# Fitting a nanobody to trafficking protein particle complex subunit 2-like protein

How does one binder satisfy both an oily surface and a charged loop? On trafficking protein particle complex subunit 2-like protein, the site combines a helix bearing leucine, tyrosine and histidines, a short strand, and polar loops. Burying the oily parts is favorable, but any charge buried along the way needs a partner.

Target: MAVCIAVIAKENYPLYIRSTPTESELKFHYMVHTSLDVVDEKISAMGKALVDQRELYLGLLYPTEDYKVYGYVTNSKVKFVMVVDSSNTALRDNEIRSMFRKLHNSYTDVMCNPFYNPGDRIQSRAFDTMVTSMMIQVC

Starting nanobody: QVQLQESGGGLVQAGGSLRLSCVASGRPLSDLMNVWFRQAPGKERKFVAAIYLEFTYYAESVKGRFTISRDNAKNTVHLQMNSLKPEDTAVYYCHSDKLTTYDGYWGKGTQVTVSS

Structures and outcomes here are all computed, with no affinity measurements behind them. Numbering runs sequentially along each chain rather than following an antibody scheme.

The nanobody starts with CDR2 against the target's helix around Y30 and CDR3 along the loop around R121. Each trial mutates the nanobody and is compared with the reference, the best design so far.

## F55L/D97N

What happens when CDR2 loses a ring and CDR3 a charge? F55L/D97N is expected to reduce affinity. L55 still rests on target Y30 and H33, while N97 touches target R121 without the former salt bridge. Either mutation could be responsible.

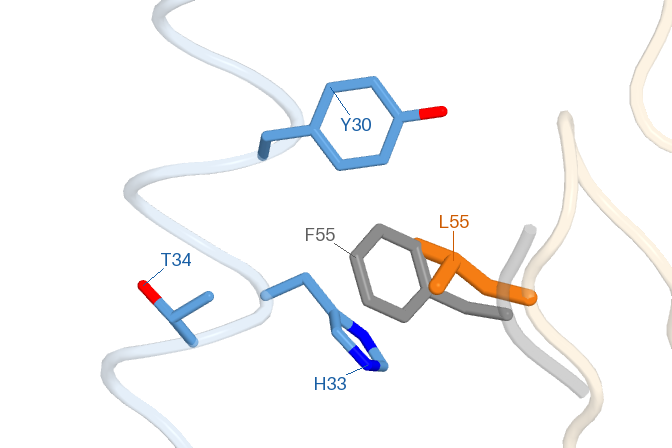
F55L beside target Y30, H33 and T34, with the old side chain gray, the new one orange and target residues blue. Here and below, any dashes link polar atoms that lie close in one sampled model; the text follows the consensus of the predictions, so the two can differ.

## K98Y/L99R

Can CDR3's positive charge move along one position? With K98Y/L99R, expected affinity falls. Y98 loses the backbone hydrogen bond to target R121. R99 pairs with target E25 but abandons P14, I17 and R121, suggesting that the salt bridge cannot replace leucine's packing.

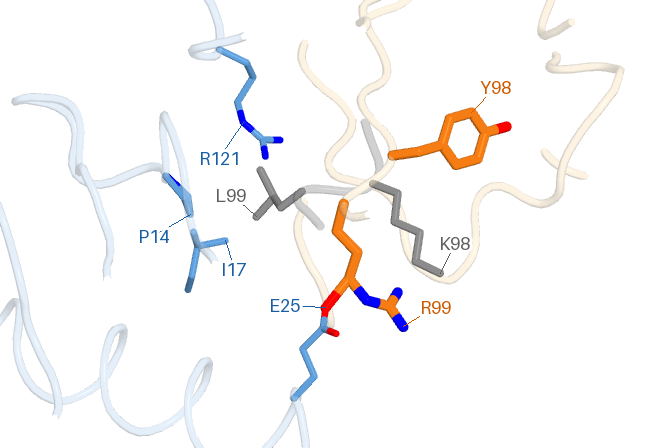
K98Y/L99R with target P14, I17, E25 and R121.

## L53E/Y57F

How does CDR2 take an added acid and a deleted hydroxyl? L53E/Y57F is expected to reduce affinity sharply, and no reliable complex emerges. L53 lay against target L26 and Y30, plausibly a poor spot for a charge. Phenylalanine also cannot reproduce Y57's side-chain hydrogen bond to target H33.

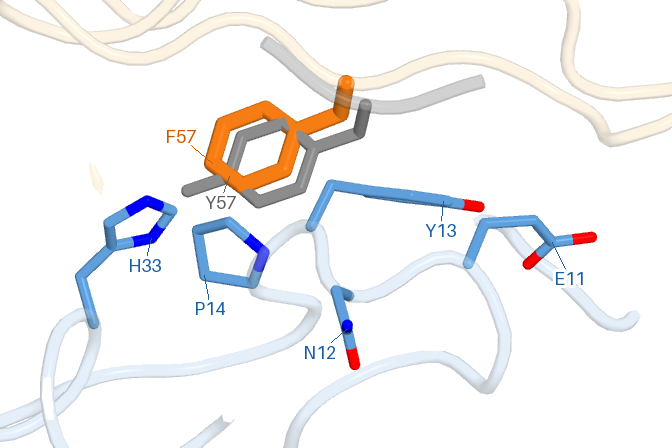
Y57F near target N12, Y13, P14 and H33.

## Y58T/Y102F

What do these tyrosines contribute? Y58T/Y102F leaves expected affinity about level, so the reference stays. Y58 in CDR2 only grazed target E11. In CDR3, F102 loses a hydrogen bond to target D128 but packs against Q123, S124 and D128, perhaps an even exchange.

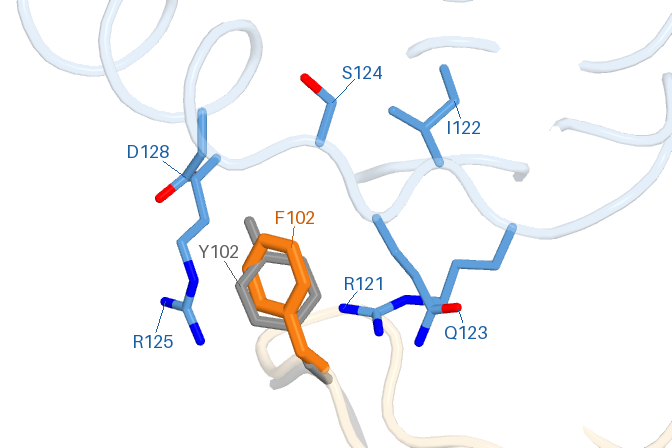
Y102F beside target Q123, S124 and D128.

## L99I/G104P

What about reshaping and stiffening CDR3? L99I/G104P makes little predicted difference and is set aside. I99 remains a hydrophobic partner for target P14 and I17, while P104, like the glycine, only brushes target Q123.

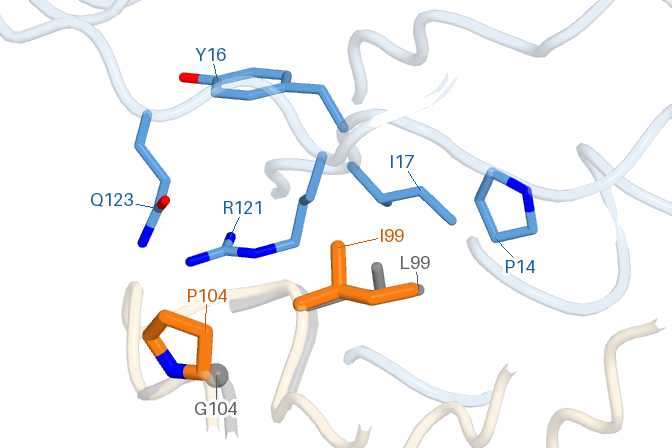
L99I/G104P with target P14, I17, R121 and Q123.

## Y52V/Y102R

Can valine and arginine stand in for tyrosines? Y52V/Y102R is expected to enhance affinity and becomes the reference. In CDR2, V52 trades a hydrogen bond with target H29 for packing against P14 and H33. Nearby, F55 reaches target T34 and Y57 reaches L36, so the smaller residue may let the loop settle. R102 gives up tyrosine's hydrogen bonds and sits near the like-charged target R125, which explains no gain.

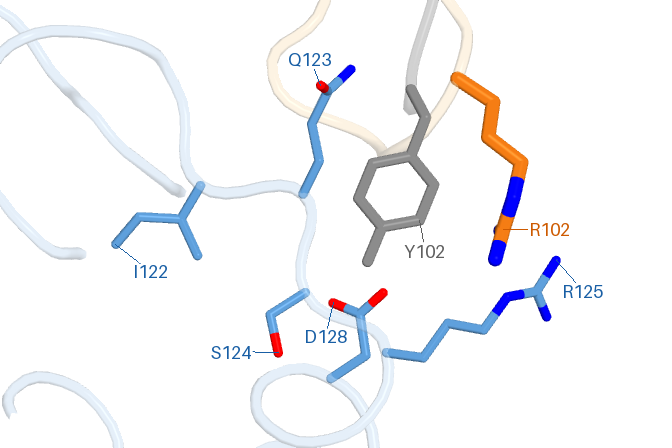
Y102R near target Q123, R125 and D128.

## F55R/T101G

What follows from a charge in CDR2 and a glycine in CDR3? F55R/T101G brings a steep drop in expected affinity, with no dependable pose. F55 covered target Y30, H33 and T34, a surface that may suit a ring better than a charge. T101 hardly touched the target, though glycine could loosen its loop.

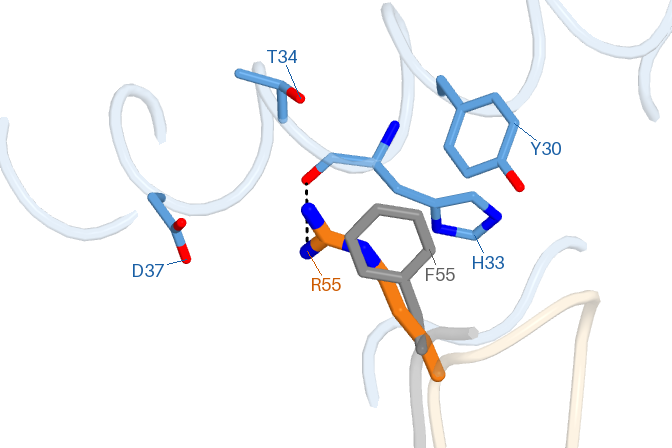
F55R with target Y30, H33, T34 and D37.

## Y57V/L99R

How does a shorter residue at 57 combine with arginine at 99? Y57V/L99R is expected to reduce affinity greatly, and the placement becomes uncertain. Valine probably cannot span target N12, Y13, H33 and L36 as tyrosine did. Arginine, meanwhile, replaces a nonpolar partner of target I17.

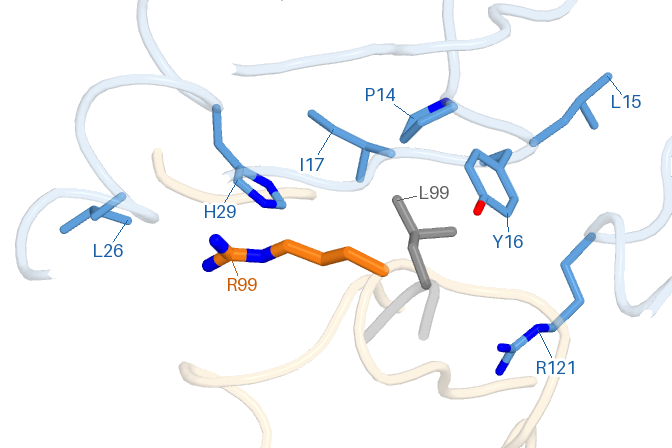
L99R overlaid on the earlier design's pose, near target P14, I17 and R121.

## F55N/R102Q

Would neutral amides suit these positions? Expected affinity is much lower with F55N/R102Q. N55 hydrogen-bonds to target H33 but lets go of Y30 and T34. Q102 removes the like-charge pairing and bonds to target Q123 and D128. Those contacts look favorable, making lost helix packing the likelier cost.

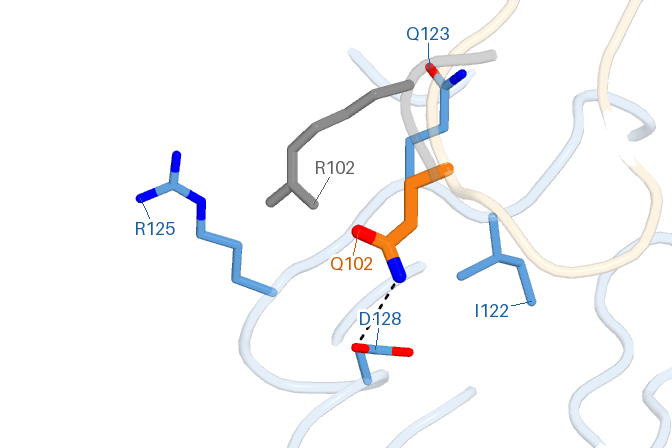
R102Q beside target Q123, R125 and D128.

## V52I/A59D/L99R

What if a larger residue at 52 arrives with an acid and a base? V52I/A59D/L99R is expected to reduce affinity severely and yields no trustworthy pose. Isoleucine might crowd target P14 and H33, D59 could repel target E11, and arginine again displaces the leucine on target I17. These effects cannot be separated.

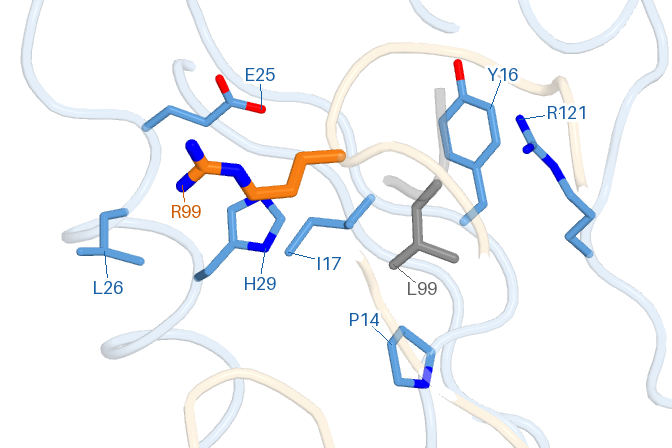
L99R superimposed on the earlier design's pose, among target P14, I17 and E25.

## F55L/R102Y

How does leucine at 55 fare with tyrosine restored at 102? F55L/R102Y carries a large predicted loss of affinity. L55 touches target H29, Y30 and H33, and Y102 lies along Q123, S124, R125 and D128. Nanobody A50, V52 and L53 lose some packing, but the contacts do not readily explain so large a drop.

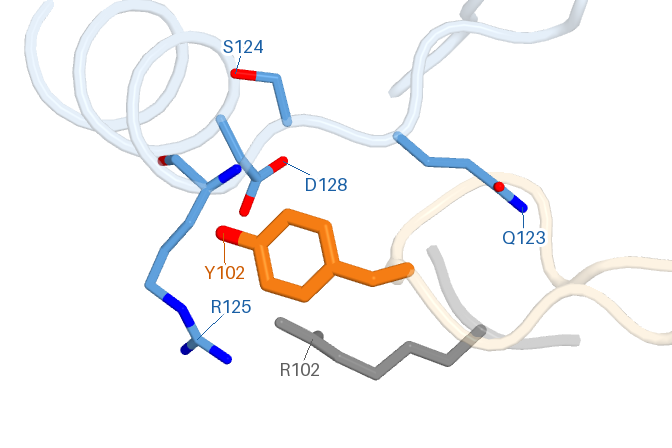
R102Y with target Q123, S124, R125 and D128.

## H95N/D97G

What happens when the CDR3 residues facing target R121 shrink? H95N/D97G is expected to enhance affinity, giving a new reference. G97 surrenders the salt bridge, while N95 hydrogen-bonds to R121, which histidine only skimmed. F55 also gains target L26 and H29. A neutral partner appears sufficient for R121 here, although neither mutation can take sole credit.

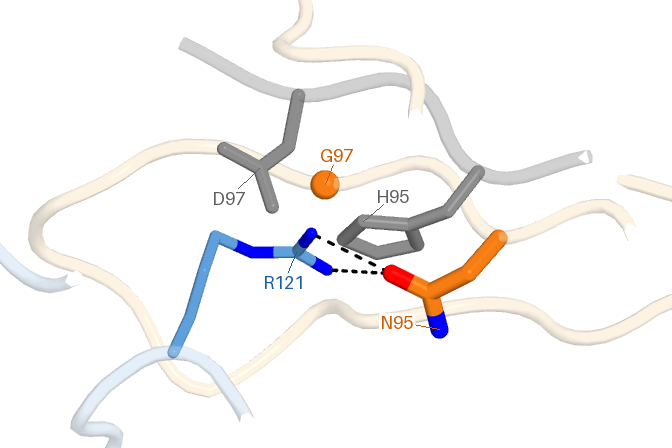
H95N/D97G around target R121.

## Y58V/N95R

Can 95 take a long, basic side chain while 58 shrinks? Y58V/N95R is expected to reduce affinity heavily, leaving no credible pose. Y58 had little contact with the target. Suspicion therefore falls on R95, which puts a positive charge where asparagine bonded to target R121.

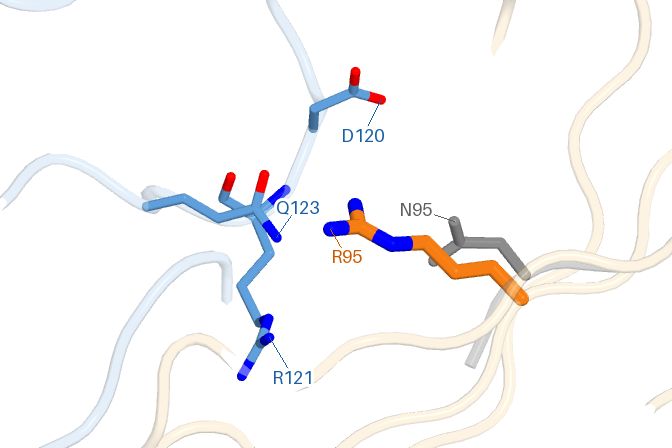
N95R near target D120, R121 and Q123.

## N95T/K98L/L99R

How does CDR3 respond to a broader rewrite? Expected affinity drops steeply with N95T/K98L/L99R. T95 and L98 both lose their hydrogen bonds to target R121. Leucine at 99 had settled against target P14, L15, Y16, I17 and R121, whereas arginine merely grazes I17 and E25. Much of the loop's hold seems to go at once.

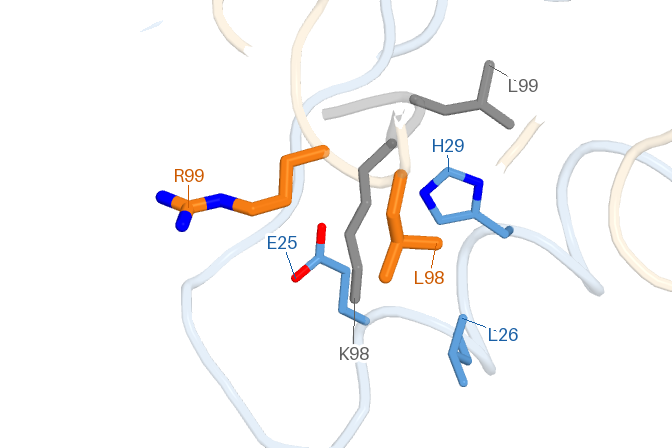
K98L/L99R near target E25, L26 and H29, with the old binder overlaid on the new pose.

## E54V/K98W/L99F

What do valine in CDR2 and aromatic rings in CDR3 bring? E54V/K98W/L99F is expected to enhance affinity and takes over as the reference. F99 keeps leucine's packing partners and adds target H29. W98 also leans on H29, and its backbone bond shifts from target R121 to Q123. V54 has only slight contact with target L26. The rings plausibly help by bridging the target's helix, strand and loop.

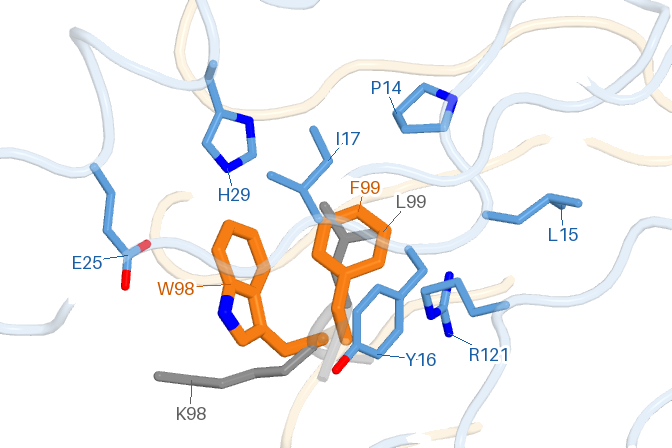
K98W/L99F with target P14, Y16, I17, H29 and R121.

## F99N/T100N/R102L

What if CDR3 turns polar at 99 and oily at 102? F99N/T100N/R102L is expected to reduce affinity. N99 hydrogen-bonds to target H29 but leaves P14 through I17. N100 gains target R18 and S19, and L102 packs against Q123, R125 and D128. These additions apparently fail to repay the loss of the ring.

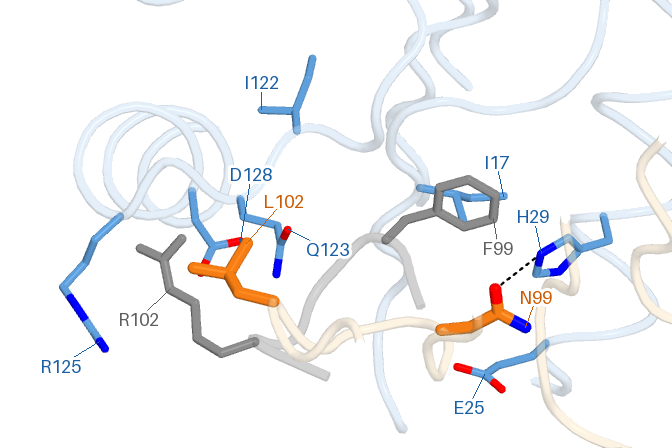
F99N/R102L near target I17, H29, Q123 and R125, with the old binder superimposed on the new pose.

## L53I/W98Y/R102K

Are close chemical relatives interchangeable? L53I/W98Y/R102K is expected to reduce affinity by a wide margin. I53 keeps target L26 and H29, and K102 makes a backbone bond to Q123. Y98 loses the packing on target H29, and its backbone bond returns to R121. Tryptophan's larger face may matter, though this trial does not isolate it.

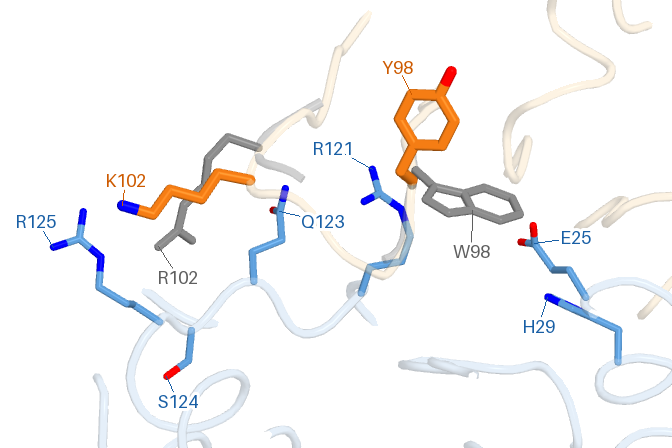
W98Y/R102K with target H29, R121, Q123 and R125.

## The resulting design

The best design overall carries Y52V/E54V/H95N/D97G/K98W/L99F/Y102R. Its predicted affinity is far above the starting nanobody's, and its interface is modelled with confidence.

Final nanobody: QVQLQESGGGLVQAGGSLRLSCVASGRPLSDLMNVWFRQAPGKERKFVAAIVLVFTYYAESVKGRFTISRDNAKNTVHLQMNSLKPEDTAVYYCNSGWFTTRDGYWGKGTQVTVSS

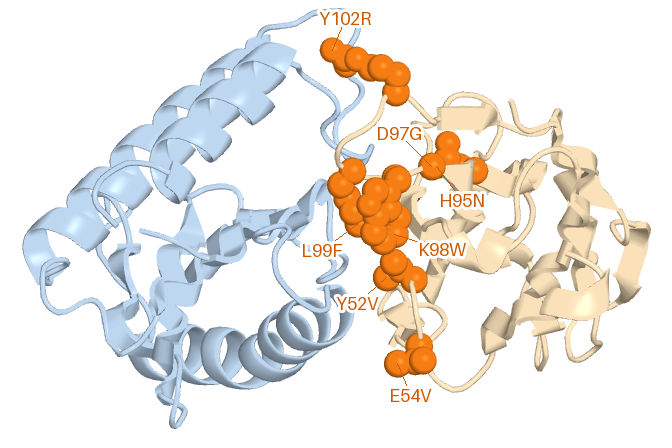
The final complex, with the target pale blue, the nanobody pale orange and mutated side chains as orange spheres.

## What this target wants

The predictions favor hydrophobic and aromatic coverage of the target's helix and strand. In CDR2, that means L53 against target L26 and H29, F55 across the helix, and Y57 on Y13 and P14 with a hydrogen bond to H33. In CDR3, it means W98 on target H29 and a nonpolar residue at 99 over P14 through I17, with phenylalanine in the best design.

Along the target's polar loop, the models favor a neutral N95 bonding to R121 and CDR3 backbone bonds to R121 and Q123. The salt bridge from 97 appears dispensable. Framework R45 pairs with target D120 and F47 rests on E11 and Y13, though neither was varied. R102 persists without an explanation from its contacts.

The predictions disfavor charged or polar residues at 53, 55 and 99, arginine at 95, and replacing the aromatics at 55 or 57. Because the mutations always came in groups, each of these preferences is an inference.